# A Nanobody at the Strand and Helix Face of a Bacterial Cyclic Nucleotide-Binding Domain

## The target and its site

The target is a bacterial cyclic nucleotide-binding domain-containing protein, and the chain shown may be one domain of it. Such domains typically sense small messengers such as cyclic AMP. Everything below, structures and outcomes alike, is computed; no binding has been measured.

Target sequence: MTPSEKIFSLKGILPFNRLRDSELILIAEITKYRSYAPGEKITSAGRILPKLYITIDGELTAEGPENGEKFPVPQVFGVESLLMDHPIIHSLSASEPGGANCLLINKGHFFTIMYECPELVIGFAETINYSPRIFFQILE

The binder is a nanobody, a single antibody domain that reaches its target mainly through three loops, CDR1, CDR2 and CDR3. Both chains are numbered sequentially, not by an antibody scheme.

Starting binder sequence: EVQLVESGGGLVQAGGSLGLSCSASGLIVSLLDNGWYRQAPGKQREFVARIRPLGKTKYADTVKGRFTISRDNAKNTVYLQMNSLKPEDTAVYYCSSANALLIVYWGQGTLVTVSS

Predicted starting complex, target first:
């Protein structure tokens, strides 16, 4: 996937749509593209998520451990797990029948972009319904 | 406290139309995935439609072309316009909101009855 294709995709995703082109170029450089086949397992419940997942096409499905309820995962997923080293309580797989195409950011790069792109700190806090003040306290 | 309150349910004849509303408080609908689900008597709750923060939609195959999900960000409200209604659409309709922590909030539901 070319850098230009990555940038175009990111402009359609909250909060990346708020970034300047120079910031999007940085994100395109550090992201790794991954395609998941329909039903392909990504991670099991109870694991610490090692990456930020940005779904650019298709969809991820989450399944809870207790009642088996399935629901679509938002396009940006993994912020709290990366910040807090919290295990996720859901298993994740690529949805059927379309699968999912993702841009992945490892933990080290995730903290780099938070430092380099302050708009992302605000945007990520909003997507998990935290106040920006509390979110910045978590980052300290 | 998060609250989702559905309204607009009722009795309608087959082939008719009905609009549902979901008023939200305690969250901002434009920042979240919002959806509609339905549950018919004796069946499991099933997906109907969802809308993403930047407006991208998805529909269940059974409602494509007949139902439209939309959102009014200023009113913090999500809508489901239901056209060409069939008796099979009879169900309790629930709105939902999901954040990036996968916390899912549900309304209490509104009943839609489609008579032949």
């Amino acid at each position: 996937m070319t850098p230009s294709e990555k940038i175009f995709s990111l402009k359609g995703i909250l909060p990346f749509n708020r970034l300047r082109d120079s910031e999007l170029i940085l994100i395109a450089e550090i992201t790794k593209y991954r395609s998941y086949a329909p039903g392909e397992k990504i991670t099991s419940a109870g694991r610490i998520l090692p990456k930020l997942y940005i779904t650019i096409d298709g969809e991820l499905t989450a399944e809870g451990p207790e009642n088996g309820e399935k629901f679509p995962v938002p396009q940006v997923f993994g912020v709290e797990s990366l910040l807090m080293d919290h295990p996720i309580i859901h298993s994740l797989s690529a949805s059927e029948p379309g699968g999912a195409n993702c841009l992945l950011i490892n933990k080290g790069h995730f903290f780099t972009i938070m430092y380099e792109c302050p708009e992302l700190v605000i945007g990520f806090a909003e997507t998990i319904n935290y106040s920006p003040r509390i979110f910045f306290q978590i980052l300290e | 406290e998060v609250q989702l309150v559905e309204s607009g349910g009722g009795l309608v004849q087959a082939g008719g139309s009905l609009g549902l509303s979901c008023s939200a408080s305690g969250l901002i609908v434009s920042l979240l995935d919002n959806g509609w689900y339905r549950q018919a008597p004796g069946k499991q709750r099933e997906f109907v439609a969802r809308i993403r923060p930047l407006g991208k939609t998805k529909y269940a195959d059974t409602v494509k072309g007949r139902f439209t999900i939309s959102r009014d960000n200023a009113k913090n409200t999500v809508y489901l316009q239901m056209n060409s209604l069939k008796p099979e659409d009879t169900a309790v309709y629930y709105c939902s909101s999901a954040n990036a922590l996968l916390i899912v909030y549900w309304g209490q539901g509104t009943l839609v009855t489609v008579s032949s």

The modelled site has three parts. At its centre is a greasy patch on the target that includes Phe71, Pro72, Pro74 and Phe77. Beside it lies a helical region with Val79, Phe124 and Ile128. Acidic residues, notably Glu59 and Glu69, are set around these surfaces. In the starting model, binder CDR3 covers the greasy parts, while arginines and a lysine on the binder pair with the acids.

## CDR2, CDR3 and the first loop

Trial 1 makes two replacements in the binder, leucine 54 to phenylalanine in CDR2 and leucine 102 to methionine in CDR3. Leu54 lies against target residues Gly12, Ile13, Leu14 and Asn17; Leu102 sits among Phe71, Val73, Phe77 and His90. With both in place, the binder is predicted to bind the target far less readily, and the starting design remains the best design so far. The model finds no placement it can trust, so there are no new contacts to read. The larger phenylalanine ring may not fit where leucine does, but the pair cannot be separated.

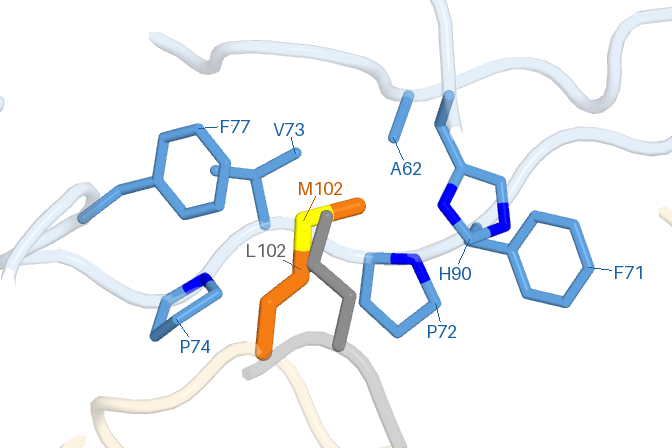
Leucine 102 to methionine, with the old side chain in gray, the new one in orange and target residues including Phe71, Phe77 and His90 in blue. Throughout, dashed lines are the polar contacts of just the one model drawn; the description keeps to bonds found in a majority of the models.

Trial 2 changes arginine 50 to tyrosine in CDR2 and asparagine 99 to leucine in CDR3. Arg50 forms a salt bridge with target Glu59, while Asn99 makes only slight contact with Pro74, Thr127 and Ile128. The predicted outcome of the two replacements is a large loss of binding to the target, and they are not kept. Again no reliable placement emerges. Tyrosine has no positive charge to offer Glu59, which may contribute, though the leucine could equally be responsible.

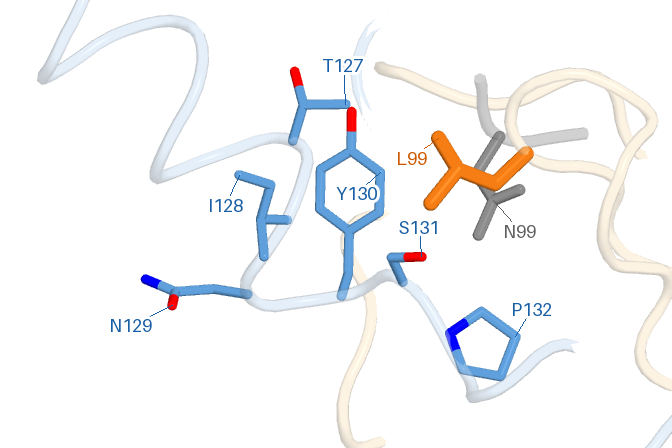
Asparagine 99 to leucine, near target residues Thr127, Ile128 and Asn129.

Trial 3 makes one replacement, lysine 58 to tyrosine, at the edge of CDR2. Lys58 forms a salt bridge with target Glu59. The tyrosine 58 variant of the binder is predicted to lose affinity, and it is set aside. Tyr58 only grazes target Gly58 and Glu59. Elsewhere, binder Arg50 gains contact with Pro72, while Arg45 gives up its salt bridge with Glu69. A bulky, uncharged ring may simply be a poor substitute at this edge.

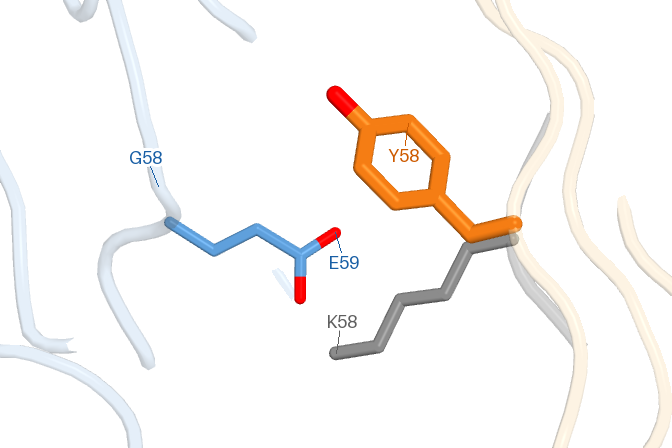
Lysine 58 to tyrosine, beside target residues Gly58 and Glu59.

Trial 4 pairs leucine 32 to tyrosine in CDR1 with leucine 101 to tryptophan in CDR3. Leu32 lightly meets target Thr127, and Leu101 rests against Glu80 and Ile128. Carrying both replacements, the binder is predicted to bind the target far less readily, so the starting design still stands. The model offers no dependable placement. Tryptophan is much larger than leucine and may be too big for this spot, but the tyrosine is not ruled out as the cause.

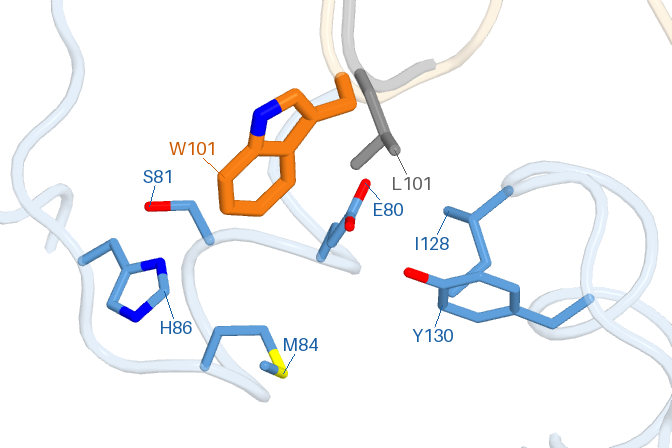
Leucine 101 to tryptophan, near target residues Glu80, Ile128 and Tyr130.

Trial 5 changes leucine 31 to arginine in CDR1 and arginine 52 to glutamate in CDR2. Leu31 touches target Glu126; Arg52 forms a salt bridge with Glu59 and lies against Gln75. The expected outcome of this pair is a loss of binding to the target, and neither replacement is carried forward. The binder settles in a different placement, where Glu52 pairs with target Arg133 and Arg31 forms a backbone-to-backbone hydrogen bond with Ser131. Glutamate would repel Glu59 in the original placement, which may help explain the shift.

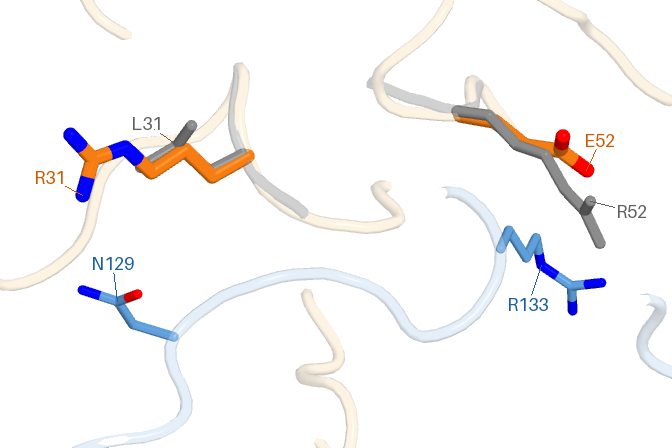
Leucine 31 to arginine and arginine 52 to glutamate, with the old binder laid onto the new pose near target residues Asn129 and Arg133.

## Position 98 and the tip of CDR3

Trial 6 replaces alanine 98 with glutamine, early in CDR3. Ala98 has only a glancing contact with target Pro74. The glutamine 98 variant of the binder is predicted to gain affinity, and it becomes the best design so far. The Gln98 side chain hydrogen-bonds to the backbone of target Pro72 and lies against Pro74, while the salt bridge between binder Arg45 and target Glu69 disappears. The likely reason is reach: a longer, polar side chain finds a partner that alanine cannot.

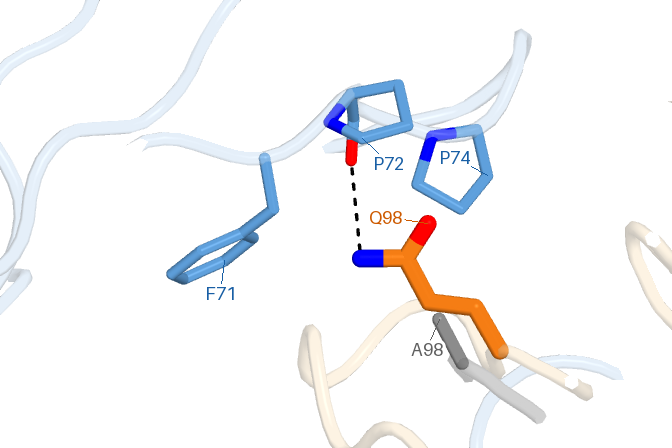
Alanine 98 to glutamine, near target residues Phe71, Pro72 and Pro74.

Trial 7 keeps Gln98 and changes alanine 100 to isoleucine and leucine 101 to phenylalanine. Ala100 touches target Thr127 and shares a backbone-to-backbone hydrogen bond with it; Leu101 meets Glu80 and Ile128. With this pair, the binder is predicted to bind the target less readily, and the glutamine 98 design is retained. Yet Ile100 reaches Val76, Val79, Phe124 and Ile128, and Phe101 adds Val79 to its predecessor's contacts. Binder Arg45 regains Glu69, Phe47 meets Pro72, and the Arg52 side chain hydrogen-bonds to the backbone of Val73. Against this, Gln98 loses its hydrogen bond to Pro72 and Leu102 its contact with Phe71. A glutamine left without its polar partner may be part of the cost.

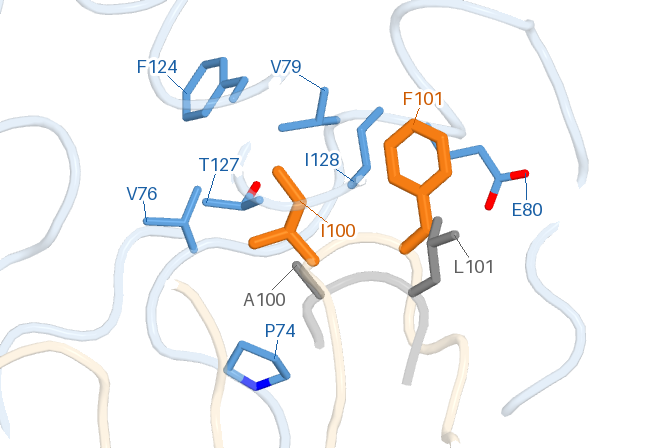
Alanine 100 to isoleucine and leucine 101 to phenylalanine, near target residues Val76, Val79, Phe124 and Ile128.

Trial 8 isolates one of those replacements, leucine 101 to phenylalanine, with Ala100 and Gln98 in place. As before, Leu101 rests on target Glu80 and Ile128. The predicted outcome of the replacement is a loss of binding to the target, and it is not kept. Phe101 touches the same two residues. Binder Leu32 gains Thr127, Arg45 regains Glu69 and Gln98 meets Phe71, so the contacts do not explain the loss.

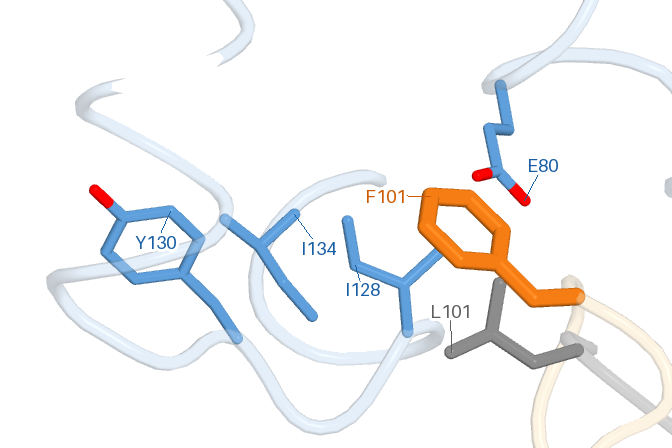
Leucine 101 to phenylalanine, near target residues Glu80, Ile128 and Tyr130.

Trial 9 combines four replacements: valine 29 to leucine in CDR1, and glutamine 98 to methionine, alanine 100 to isoleucine and leucine 101 to phenylalanine in CDR3. Val29 has no lasting target contact; the other three hold the contacts already described for the glutamine 98 design. The four-replacement variant of the binder is predicted to gain affinity, and all four are carried forward. Met98 lies against target Phe71 and Pro74, while Ile100 and Phe101 make the same contacts as in trial 7. New hydrogen bonds run from the Gly26 backbone to Asn129 and from the Gln44 side chain to the backbone of Asn67. Leu31 gains Leu14, and Leu102 loses Val73. Trial 7 differs only in having Val29 and Gln98, so the change of outcome lies with Leu29, Met98 or both; greasy methionine plausibly suits Phe71 better.

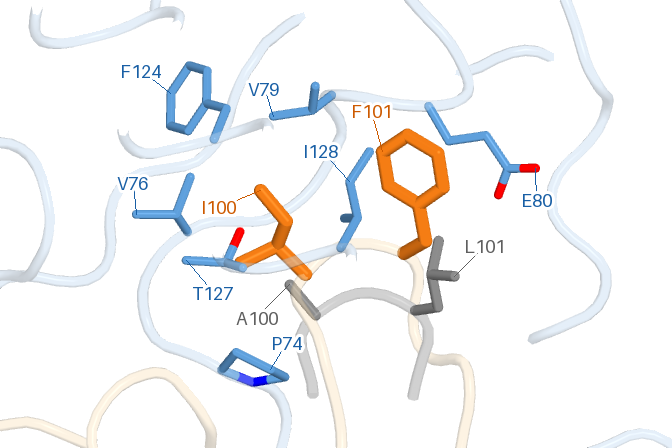
Alanine 100 to isoleucine and leucine 101 to phenylalanine, near target residues Val76, Val79, Phe124 and Ile128.

## Across the three loops

Trial 10 changes aspartate 33 to tyrosine in CDR1. Asp33 sits against target Pro74. With tyrosine there, the binder is predicted to bind the target far less readily, and Asp33 stays. Tyr33 still meets Pro74, and its side chain hydrogen-bonds to the backbone of Gln75; binder Arg52 does likewise with Gly58. Gly26 loses its hydrogen bond to Asn129, and Leu31 its contact with Leu14. The bulkier ring may disturb its neighbours in CDR1, though these losses look small beside so large a predicted drop.

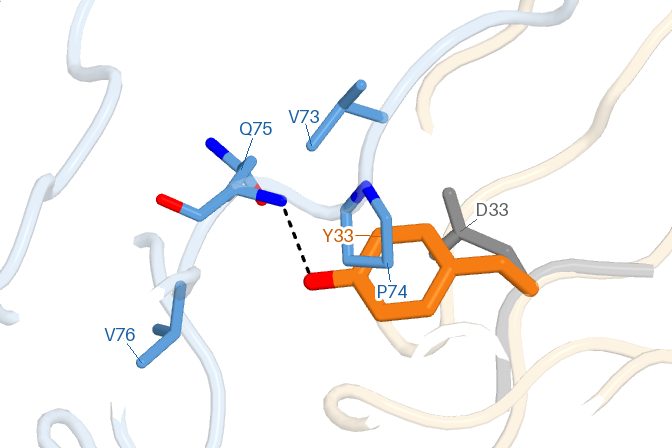
Aspartate 33 to tyrosine, near target residues Val73, Pro74 and Gln75.

Trial 11 makes four replacements: lysine 56 to glycine, lysine 58 to glycine, methionine 98 to leucine and phenylalanine 101 to leucine. Lys56 barely meets target Asp57, Lys58 forms a salt bridge with Glu59, Met98 covers Phe71 and Pro74, and Phe101 touches Val79, Glu80 and Ile128. The predicted outcome of the set is no real change in binding to the target, and the trial 9 design is retained. The glycines make no lasting contact, Leu98 keeps both of its predecessor's, and Leu101 loses only Val79. The Arg52 side chain gains the backbone of Gly58 but loses its salt bridge with Glu59; Gly26 and Asn99 also lose contacts. Leucine is greasy like the residues it replaces, which may limit the cost, but offsetting effects could be hidden within the set.

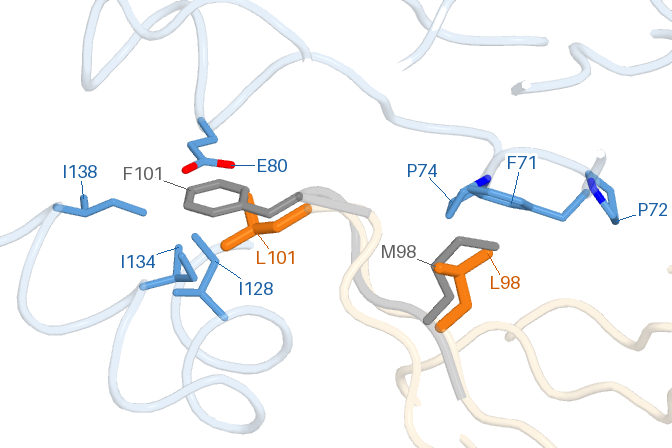
Phenylalanine 101 to leucine and methionine 98 to leucine, near target residues Phe71, Pro74, Glu80 and Ile128.

Trial 12 rewrites the CDR3 tip: asparagine 99 to aspartate, isoleucine 100 to serine, phenylalanine 101 to tyrosine and leucine 102 to lysine. Asn99 touches target Ile128; Ile100 meets Val76, Val79, Phe124 and Ile128; Phe101 meets Val79, Glu80 and Ile128; Leu102 meets Phe71, Pro74, Phe77 and His90. The variant with all four is predicted to lose a great deal of affinity, and none is kept. No trustworthy placement results. Setting polar and charged groups against greasy target residues is the probable problem, though no single replacement can be blamed.

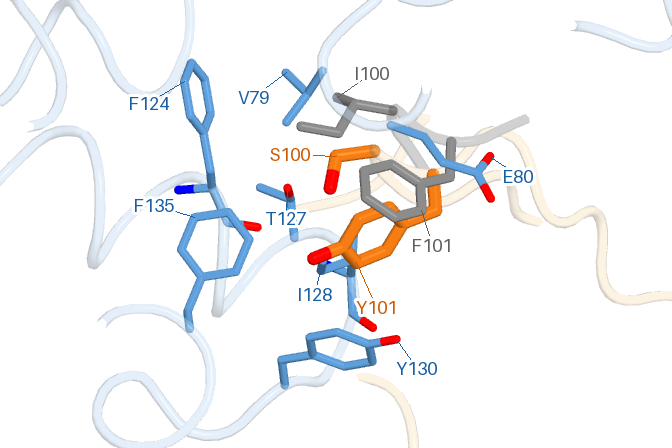
Isoleucine 100 to serine and phenylalanine 101 to tyrosine, with the variant laid onto the earlier design's pose near target residues Val79, Phe124 and Ile128.

Trial 13 changes glycine 26 to asparagine at the start of CDR1. The Gly26 backbone hydrogen-bonds to target Asn129. With asparagine 26, the binder is predicted to bind the target as before, and glycine is retained. Asn26 has only a faint contact with Asn129, which suggests that the original hydrogen bond contributes little.

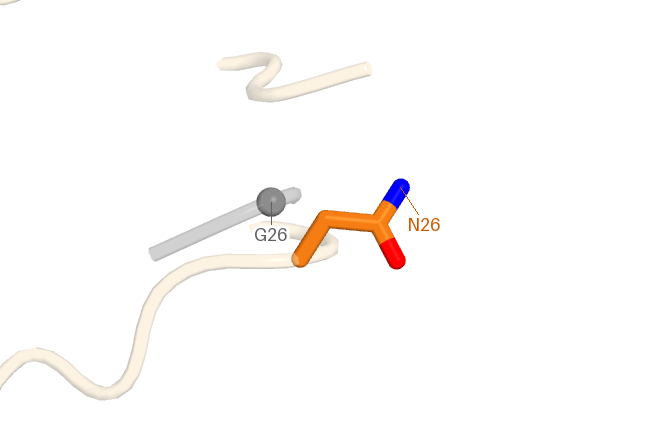
Glycine 26 to asparagine, with no target residue close enough to be drawn.

Trial 14 pairs lysine 58 to glycine in CDR2 with valine 104 to alanine in CDR3. Lys58 lies against target Glu59 and forms a salt bridge with it; Val104 has no lasting target contact. The predicted outcome of the pair is a gain in binding to the target, and both replacements are carried forward. Neither new residue makes a steady contact, and the Gly26 hydrogen bond to Asn129 is lost. The contacts therefore do not explain the gain, nor show which replacement matters.

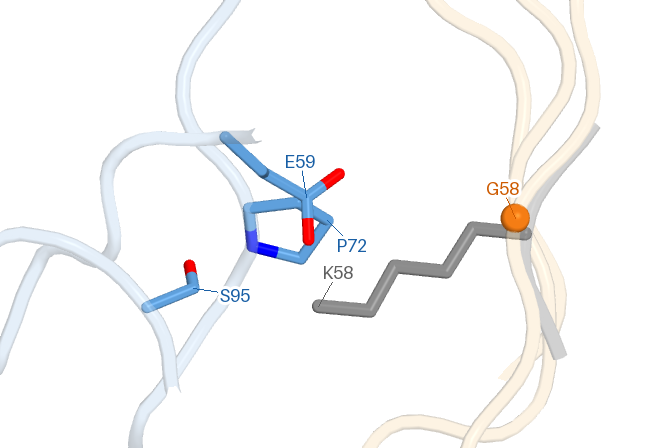
Lysine 58 to glycine, near target residues Glu59, Pro72 and Ser95.

Trial 15 changes asparagine 34 to aspartate, methionine 98 to leucine, isoleucine 100 to leucine and phenylalanine 101 to leucine. Asn34 has no steady target contact; Met98 covers Phe71 and Pro74, Ile100 meets Val79, Phe124 and Ile128, and Phe101 meets Val79, Glu80 and Ile128. The variant with these four is predicted to lose affinity, and the trial 14 design stands. Asp34 also lacks a steady contact, and Leu98 matches methionine's. Leu100 touches Val76, Phe124, Thr127 and Ile128, while Leu101 keeps Glu80 and Ile128. Val79 thus loses both of its greasy partners, a possible reason for the decline.

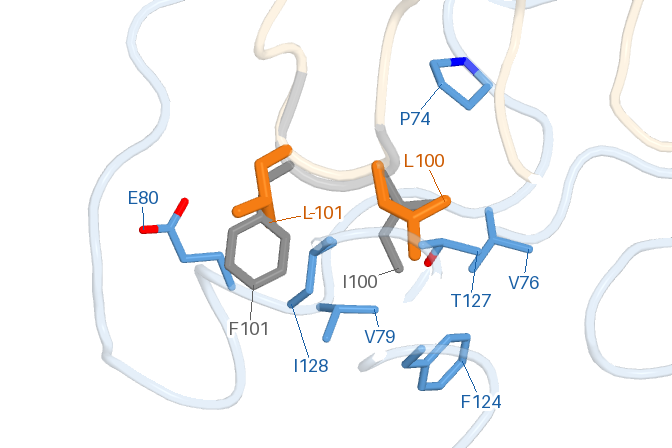
Isoleucine 100 to leucine and phenylalanine 101 to leucine, near target residues Val76, Val79, Phe124 and Ile128.

## The final design

The trial 14 design is the overall best, with a large predicted gain over the start. It carries Leu29, Gly58, Met98, Ile100, Phe101 and Ala104.

Final binder sequence: EVQLVESGGGLVQAGGSLGLSCSASGLILSLLDNGWYRQAPGKQREFVARIRPLGKTGYADTVKGRFTISRDNAKNTVYLQMNSLKPEDTAVYYCSSMNIFLIAYWGQGTLVTVSS

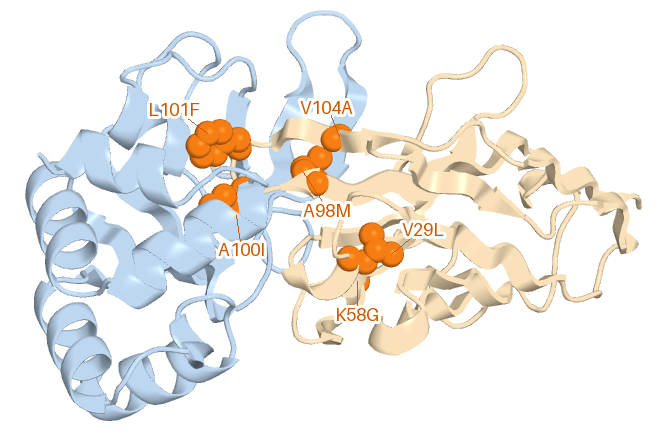
The whole final complex, with the target in pale blue, the binder in pale orange and the side chains that differ from the start as orange spheres.

## What this target wants from a binder

The predictions favor a greasy CDR3 fitted to two neighbouring surfaces. Position 98 should reach Phe71 and Pro74: glutamine improves on alanine by itself, and methionine belongs to the stronger combination. Leu102 covers the same patch, and both sets that replace it fare far worse. At positions 100 and 101, isoleucine and phenylalanine suit Val79 and Ile128, but only in the right company, since phenylalanine 101 alone is predicted to weaken binding. Polar or oversized residues at this tip appear only in losing sets.

Around that core, Arg50 and Arg52 offer positive charge to Glu59, and the sets that remove either one lose binding. Leu54 fills a small greasy contact near Leu14, and Asp33 is best left alone, as tyrosine there is costly by itself. Position 58 does not need its lysine: glycine is tolerated in one set and part of a gain in another, whereas tyrosine is unfavorable. Contact lists are a guide, not a score: some variants gain contacts and still decline, so each replacement is best judged together with its neighbours.